# Reading a minibinder interface on a DUF192 domain

A tryptophan on a loop is the landmark of this site. Around it lie a phenylalanine and a histidine, also on loops, and a helical stretch carrying aliphatic side chains and an arginine. The target is a DUF192 domain-containing protein from an Armatimonadota bacterium, possibly just one domain of it.

Target sequence: MSIVTDSGRMIAEQIHWARTPIGQLRGLIGRDFRLGEALLLPHCPQIHTAFLAYPIDVAFCSGSEQAGYRVLSIQTLTPWQVSRFVPGVTLAIEMRISSPLPSLEAGCVLILR

Starting binder, 73 residues: SRLAELKEKYYKIFKKAAESSNKKAKKFGDAIGNRVFDILEIIEESGEDEELVDEMEEFLDMADEMLDKIIND

Co-folded model of the target and the binder:
Amino acid sequence: MSIVTDSGRMIAEQIHWARTPIGQLRGLIGRDFRLGEALLLPHCPQIHTAFLAYPIDVAFCSGSEQAGYRVLSIQTLTPWQVSRFVPGVTLAIEMRISSPLPSLEAGCVLILR
Amino acid sequence: SRLAELKEKYYKIFKKAAESSNKKAKKFGDAIGNRVFDILEIIEESGEDEELVDEMEEFLDMADEMLDKIIND
């Protein structure tokens, strides 16, 4: 499974889900994600980076898998930070630093394919 | 009960973090302590859902190990 823009631009080549509160709390701690891998956190409006081994890019989105996810905010976090809270989030996307996420404009629509 | 064991692990880890002179250990406790407590309440309300208990146990064991590495160099 991958994440693309509505124009077909590749954002992530492989996705992983953190659907439980505990999985979301853990996030990428102790995981060695490669470039092109993304962690998807449903209904997670704020991210922490305690214990992370590397910086991450985060996209906070509204919408749904069926309708597409609209980017509300992009934040880049170094380890030992807490993101800004983003109201209205239905999905957060975490990727290792140097992802395509920071190049996205607010309002961009992302599709899971 | 398994929930009581999880709560004991939580209190042990949180106390160690709070009593440490290490700044990262204190940040860990401050950053996630309340969230872990809230999730333990969710587990209780679920009737100790086995998957939630297993996942929380794994998380707490990992956090304890990582905290020890920070504190002990």
């Amino acid at each position: 499974m991958s994440i693309v823009t509505d124009s077909g631009r590749m954002i992530a080549e492989q996705i992983h889900w953190a659907r439980t509160p505990i999985g979301q709390l853990r996030g990428l701690i102790g995981r060695d994600f490669r470039l092109g891998e993304a962690l998807l956190l449903p209904h997670c409006p704020q991210i922490h980076t305690a214990f992370l081994a590397y910086p991450i890019d985060v996209a906070f989105c509204s919408g749904s898998e069926q309708a597409g996810y609209r980017v509300l905010s992009i934040q880049t976090l170094t380890p030992w930070q807490v993101s800004r809270f983003v109201p209205g989030v239905t999905l957060a996307i975490e990727m290792r630093i140097s992802s395509p996420l920071p190049s996205l404009e607010a309002g961009c629509v992302l599709i899971l394919r | 009960s398994r929930l009581a064991e999880l709560k004991e692990k939580y209190y042990k880890i949180f106390k160690k973090a709070a009593e440490s002179s290490n700044k990262k250990a204190k940040k860990f406790g401050d950053a996630i302590g309340n969230r872990v407590f809230d999730i333990l309440e969710i587990i209780e309300e679920s009737g100790e859902d086995e998957e939630l208990v297993d996942e929380m146990e794994e998380f707490l064991d990992m956090a304890d190990e990582m905290l020890d590495k920070i504190i002990n160099d």

However plausible they look, the structures and binding effects here are all computed, not measured.

The binder faces the target with its helices 2 and 3. Every swap is in the binder, and each variant is built on and compared with the reference, meaning the best design up to that point.

## Helix 2 and the target's aromatic residues

The first variant combines lysine 24 to tryptophan with isoleucine 39 to methionine; relative to the reference, predicted binding deteriorates. In the starting binder, Lys24 rests against the target's Trp80, while Ile39, further along the helix, covers target Pro21 and Ile22. The variant has no reliable placement, so I can't tell whether the bulky ring or the more flexible methionine is responsible.

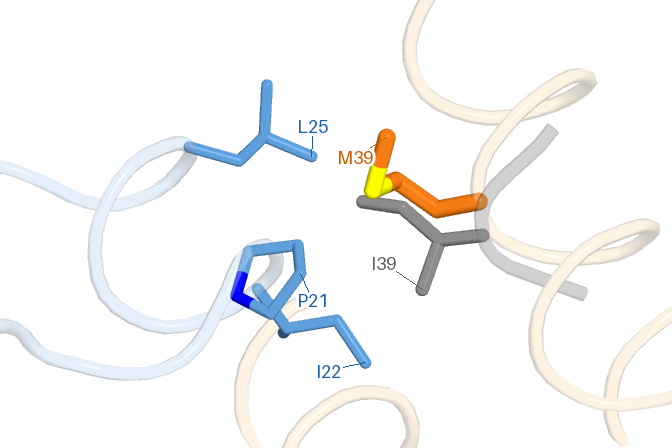
Isoleucine 39 to methionine near target Pro21, Ile22 and Leu25, with the old side chain gray, the new one orange and target residues blue. Here and below, any dashes link polar atoms that lie close in one sampled model; a bond that most other predictions lack is treated as absent in the text.

Under phenylalanine 28 to histidine plus glutamate 58 to asparagine, modelled binding is worse. Binder Phe28 normally lies against target Phe51, and Glu58 forms a salt bridge with target Arg26. Histidine is a more polar partner for a phenyl ring and asparagine has no charge, so either could matter, but the pose is too uncertain to say.

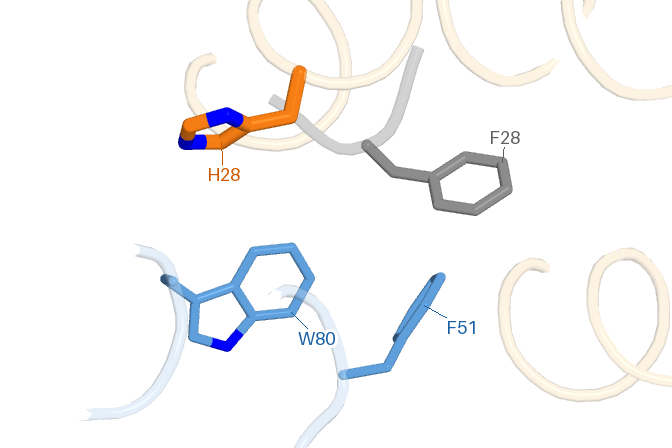
Phenylalanine 28 to histidine near target Phe51 and Trp80, with the variant laid onto the earlier design's pose.

## Helix 3 along the target's Ile22 and Arg26

Predicted affinity following glutamate 58 to valine and leucine 67 to isoleucine turns out about the same. Val58 only grazes target Arg26, and binder Glu55 loses a hydrogen bond to the backbone of target Gly23. Meanwhile, Ile67 meets target Phe51 more fully than leucine does, and binder Phe28 reaches target Ala50 and Trp80. The salt bridge appears dispensable, at least with this extra packing.

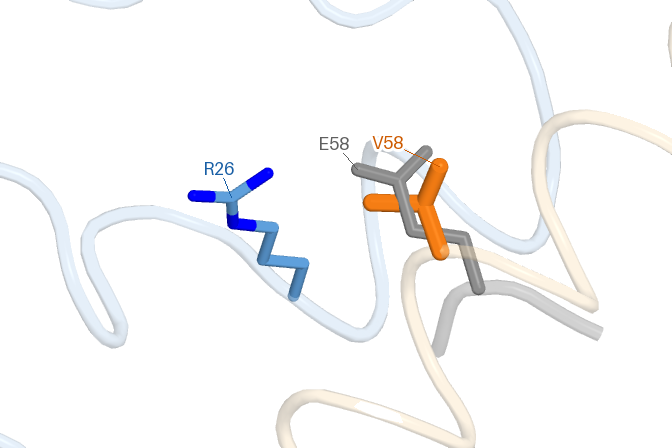
Glutamate 58 to valine beside target Arg26.

Next is methionine 62 to leucine, alone; expected binding stays essentially level with the reference. Both side chains sit against target Arg26 and Ile29. A nonpolar residue of about this size seems sufficient, and the reference keeps its methionine.

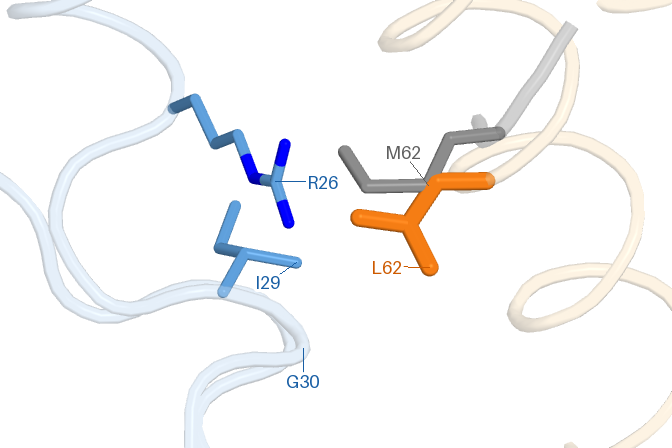
Methionine 62 to leucine among target Arg26, Ile29 and Gly30.

With leucine 52 to phenylalanine and methionine 62 to valine, computed binding is worse. Binder Leu52 only brushes target Ile22 in the reference, and the new contacts can't be read with confidence. Valine may be too short to reach target Arg26 and Ile29, and it is a poorer helix former, but the added ring could equally be the trouble.

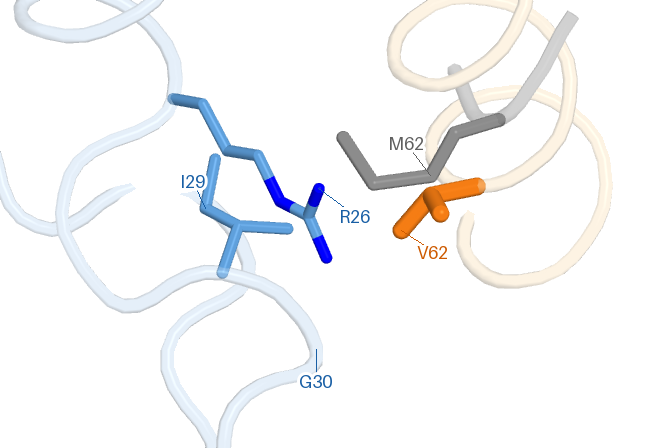
Methionine 62 to valine among target Arg26, Ile29 and Gly30.

After leucine 52 to methionine and methionine 56 to lysine, predicted affinity comes out lower. Both positions border target Ile22, with Met56 making the firmer contact. No dependable complex emerges. My guess is that a charge is unwelcome beside that isoleucine, though the swaps aren't separated.

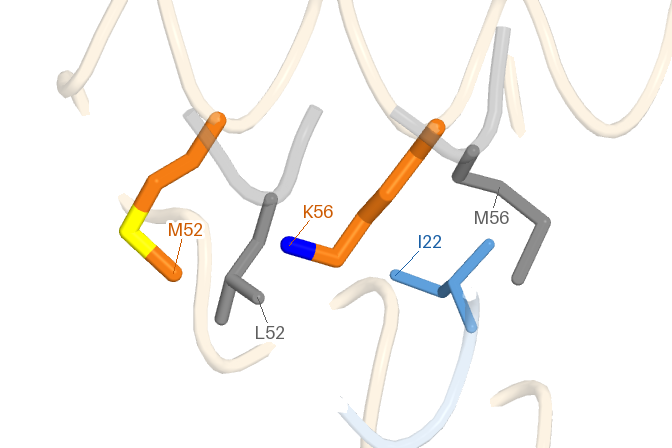
Methionine 56 to lysine and leucine 52 to methionine near target Ile22, with the variant laid onto the earlier design's pose.

## Both helices around the target's Ile22 and Leu25

Now take lysine 27 to arginine with isoleucine 32 to threonine; against the reference, modelled binding improves. Arg27 skims target Trp80 just as lysine does. Thr32, branched like isoleucine but smaller and more polar, keeps the contacts with target Leu25 and His48, and binder Phe28 picks up target Ala50. Such small differences don't really explain the gain. Both swaps go into the new reference.

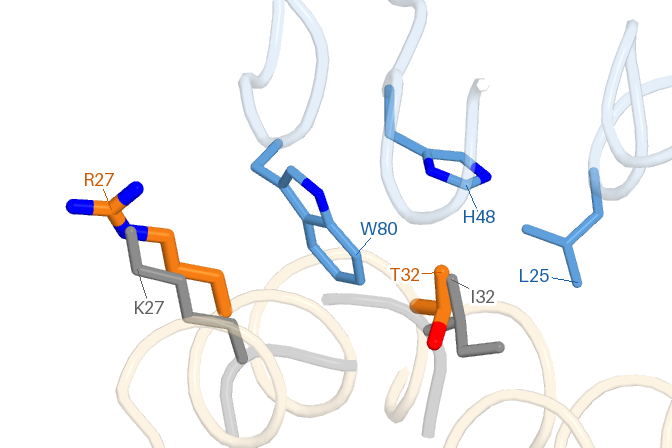
Isoleucine 32 to threonine and lysine 27 to arginine, with target Leu25, His48 and Trp80.

Under glutamate 55 to leucine and methionine 62 to glutamate, predicted binding is much worse. Binder Glu55 lies along target Thr20 and Ile22 and hydrogen bonds to Thr20 and the Gly23 backbone, bonds that a leucine side chain cannot make. Glu62 might look like a partner for target Arg26, but it also brings charge to the spot facing target Ile29. Both are plausible costs, with no trustworthy pose to check them against.

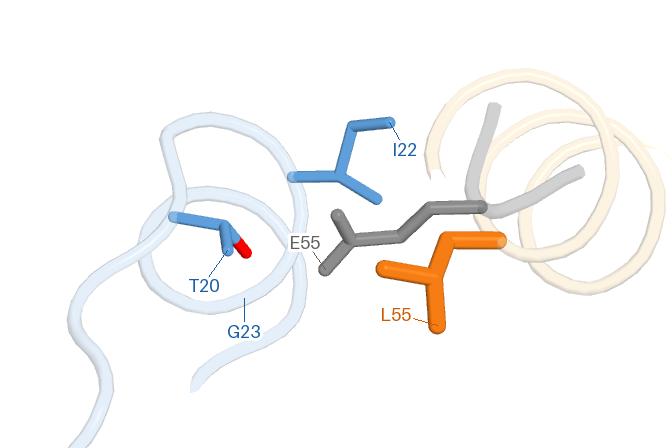
Glutamate 55 to leucine near target Thr20, Ile22 and Gly23.

Computed affinity following leucine 52 to proline and methionine 56 to leucine turns out far lower. The fate of their contacts with target Ile22 is unresolved. Proline lacks the backbone NH that a helix uses for hydrogen bonding, so I suspect it distorts helix 3, without being able to clear Leu56.

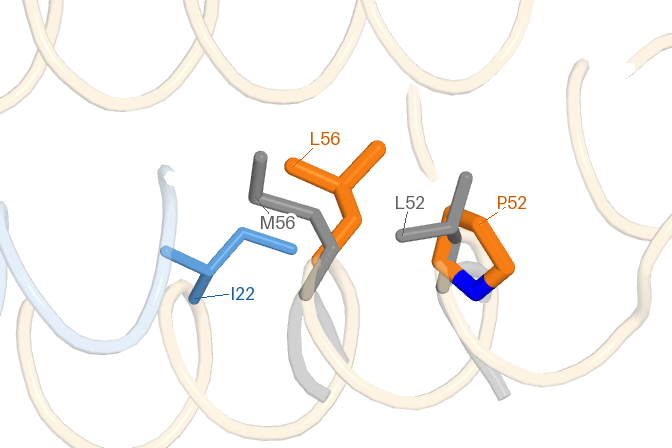
Methionine 56 to leucine and leucine 52 to proline near target Ile22, with the variant laid onto the earlier design's pose.

The next variant pairs threonine 32 to serine with methionine 62 to phenylalanine; expected binding falls below the reference. Serine drops a methyl group from the position facing target Leu25 and His48, while phenylalanine puts a rigid ring where methionine fits against target Arg26 and Ile29. The placement is uncertain, so underfilling one spot and crowding the other are both only possibilities.

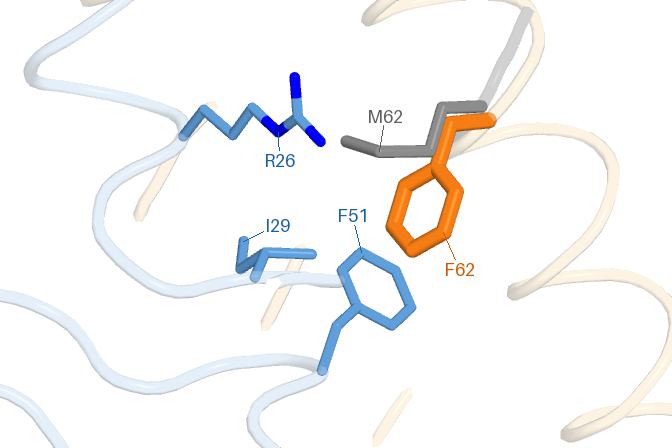
Methionine 62 to phenylalanine among target Arg26, Ile29 and Phe51.

## The target's loops

Under alanine 31 to isoleucine, predicted binding is much better. Alanine contacts only target His48, whereas isoleucine spans His48 and Val82, apparently filling nonpolar space that a methyl group leaves empty. Binder Arg27 and Phe28 also settle against target Trp80, and Leu52 against target Ile22. Those gains seem to outweigh losing Phe28's contact with target Ala50 and Glu55's bond to the target's Gly23 backbone. As a lone swap, Ile31 earns the credit, and it joins the reference.

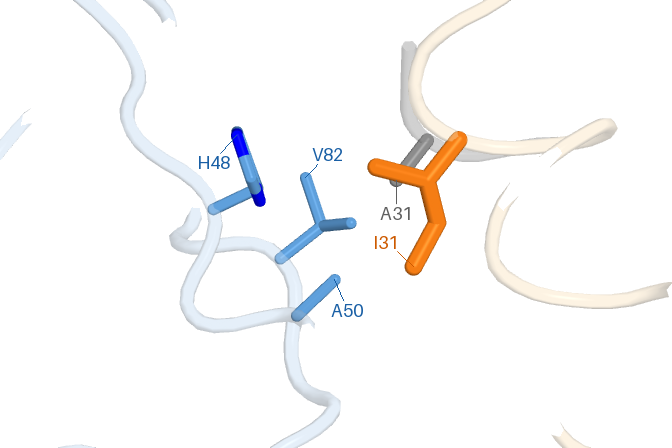
Alanine 31 to isoleucine among target His48, Ala50 and Val82.

With lysine 24 to arginine and alanine 63 to aspartate, modelled affinity ends up far lower. Arginine preserves the charge and long stem that Lys24 offers target Trp80. Binder Ala63 just reaches target Phe51, and a carboxylate beside that ring could be costly to shield from water. That makes aspartate my suspect, but there is no credible pose to confirm it.

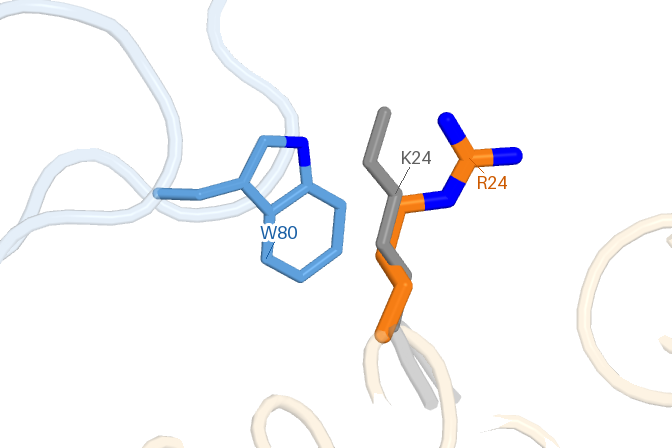
Lysine 24 to arginine beside target Trp80, with the variant laid onto the earlier design's pose.

Then come arginine 27 to leucine and methionine 66 to lysine; relative to the reference, computed binding improves. Leu27 stays against target Trp80 but gives up the hydrogen bond that arginine makes to its backbone. Lys66 retains methionine's contacts with target Ile29 and Phe51, presumably through its hydrocarbon stem. Leucine may suit the tryptophan ring better, though the contacts don't establish why the pair helps. Both swaps are carried forward.

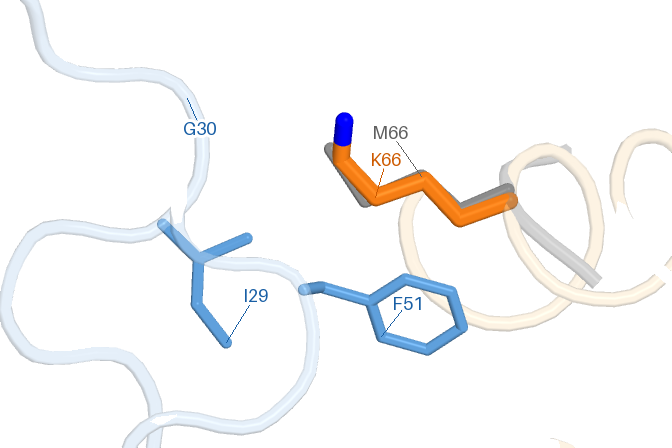
Methionine 66 to lysine among target Ile29, Gly30 and Phe51.

## From the target's Leu25 across to Phe51

Under arginine 35 to proline and phenylalanine 59 to leucine, predicted binding is far worse. Pro35 still touches target Leu25, and Leu59 still meets target Ile22, Leu25 and Arg26. Binder Glu55 even regains its bond to the target's Gly23 backbone, but Thr32 comes away from target Leu25 and His48. Proline may bend helix 2, and leucine offers less surface than the ring.

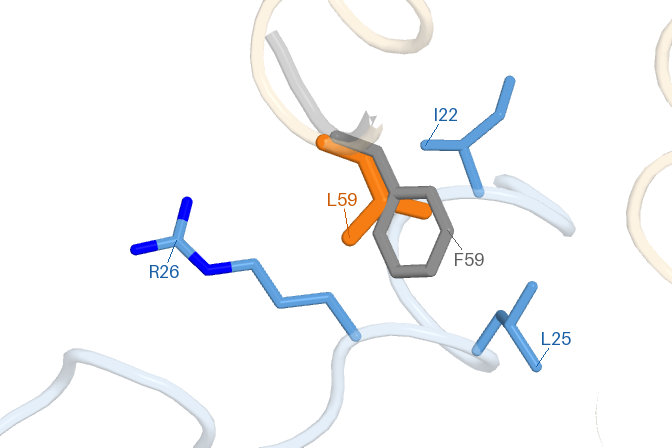
Phenylalanine 59 to leucine among target Ile22, Leu25 and Arg26.

Expected affinity following isoleucine 39 to leucine, again with phenylalanine 59 to leucine, turns out much lower. Leu39 holds on to target Pro21 and Ile22, but Leu59 loses Ile22, which binder Ile43 now contacts. Binder Thr32 also leaves target His48, and Leu67 leaves target Phe51. Two large drops sharing Leu59 suggest that the ring matters, although that swap is never tested alone.

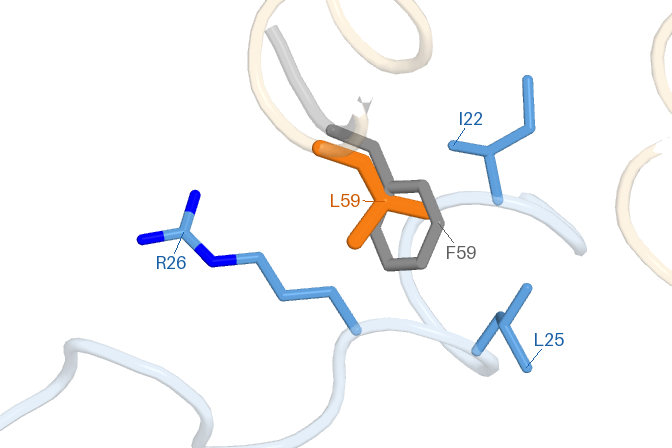
Phenylalanine 59 to leucine in this variant, with target Ile22, Leu25 and Arg26.

For asparagine 22 to histidine with threonine 32 to methionine, modelled binding holds roughly steady. Binder position 22 is in a loop and has no lasting target contact either way. Met32 keeps target Leu25 and His48. Binder Ile31 gains target Ala50, Ile39 gains target Leu25, and Arg35 hydrogen bonds to target Gln46. In exchange, binder Glu58 and Met62 lose target Arg26, and Leu67 loses target Phe51. Helix 2 seems to gain what helix 3 gives up, and the reference stands.

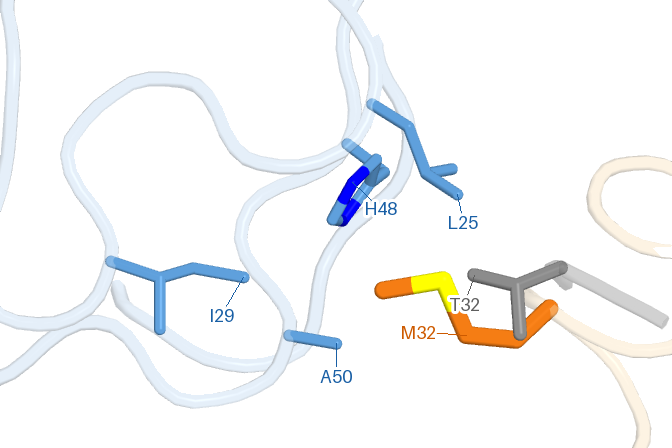
Threonine 32 to methionine among target Leu25, Ile29, His48 and Ala50.

Under leucine 67 to phenylalanine, predicted binding is much worse. The new ring contacts target Phe51, as leucine does, but binder Phe28 shifts off Phe51 toward target Ala50, Gln81 and Val82. Binder Ile31 loses both target His48 and Val82. Since the similarly sized isoleucine is tolerated at 67 in an earlier pair, I read this as excess bulk displacing useful neighbors.

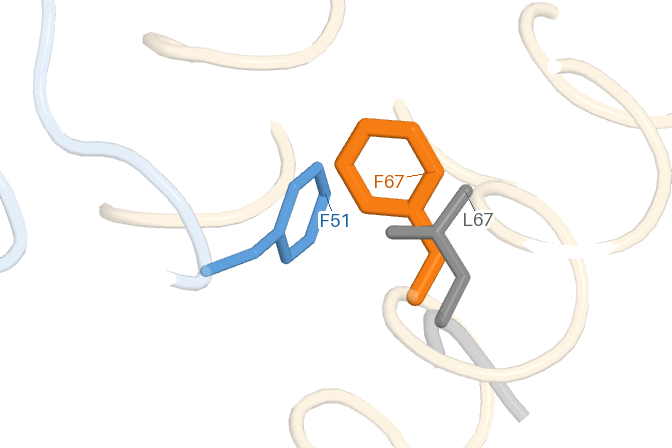
Leucine 67 to phenylalanine beside target Phe51.

## The whole interface

The best design overall carries lysine 27 to leucine (by way of arginine), alanine 31 to isoleucine, isoleucine 32 to threonine and methionine 66 to lysine. It is predicted to bind far better than the start, with a confidently modelled interface.

Final sequence: SRLAELKEKYYKIFKKAAESSNKKAKLFGDITGNRVFDILEIIEESGEDEELVDEMEEFLDMADEKLDKIIND

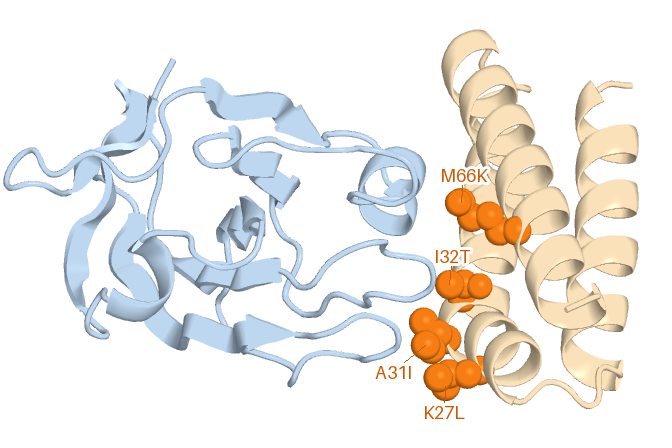
The final complex, with the target pale blue, the binder pale orange and side chains that differ from the start as orange spheres.

On helix 2, the predictions favor closely fitted, mostly nonpolar contact with the target's loops. The clearest case is isoleucine at binder position 31, bridging target His48 and Val82. Binder Lys24, Leu27 and Phe28 line target Trp80, with Phe28 also on Phe51. Position 32 takes threonine or methionine against target Leu25 and His48, and Arg35 and Ile39 continue the contact over target Leu25, Pro21 and Ile22.

On helix 3, they favor phenylalanine at 59 over target Ile22, Leu25 and Arg26, and methionine or leucine at 62 against target Arg26 and Ile29. Binder Leu52 and Met56 flank target Ile22, Glu55 hydrogen bonds to target Thr20, and Glu58's salt bridge looks negotiable. Target Phe51 is well served by the stem of binder Lys66, an aliphatic residue at 67, and Ile70.

The best-supported thing to avoid is phenylalanine at binder position 67. With less certainty, since these swaps come in pairs, the predictions also argue against shrinking Phe59, putting proline in either helix, and introducing charge at 56, 62 or 63.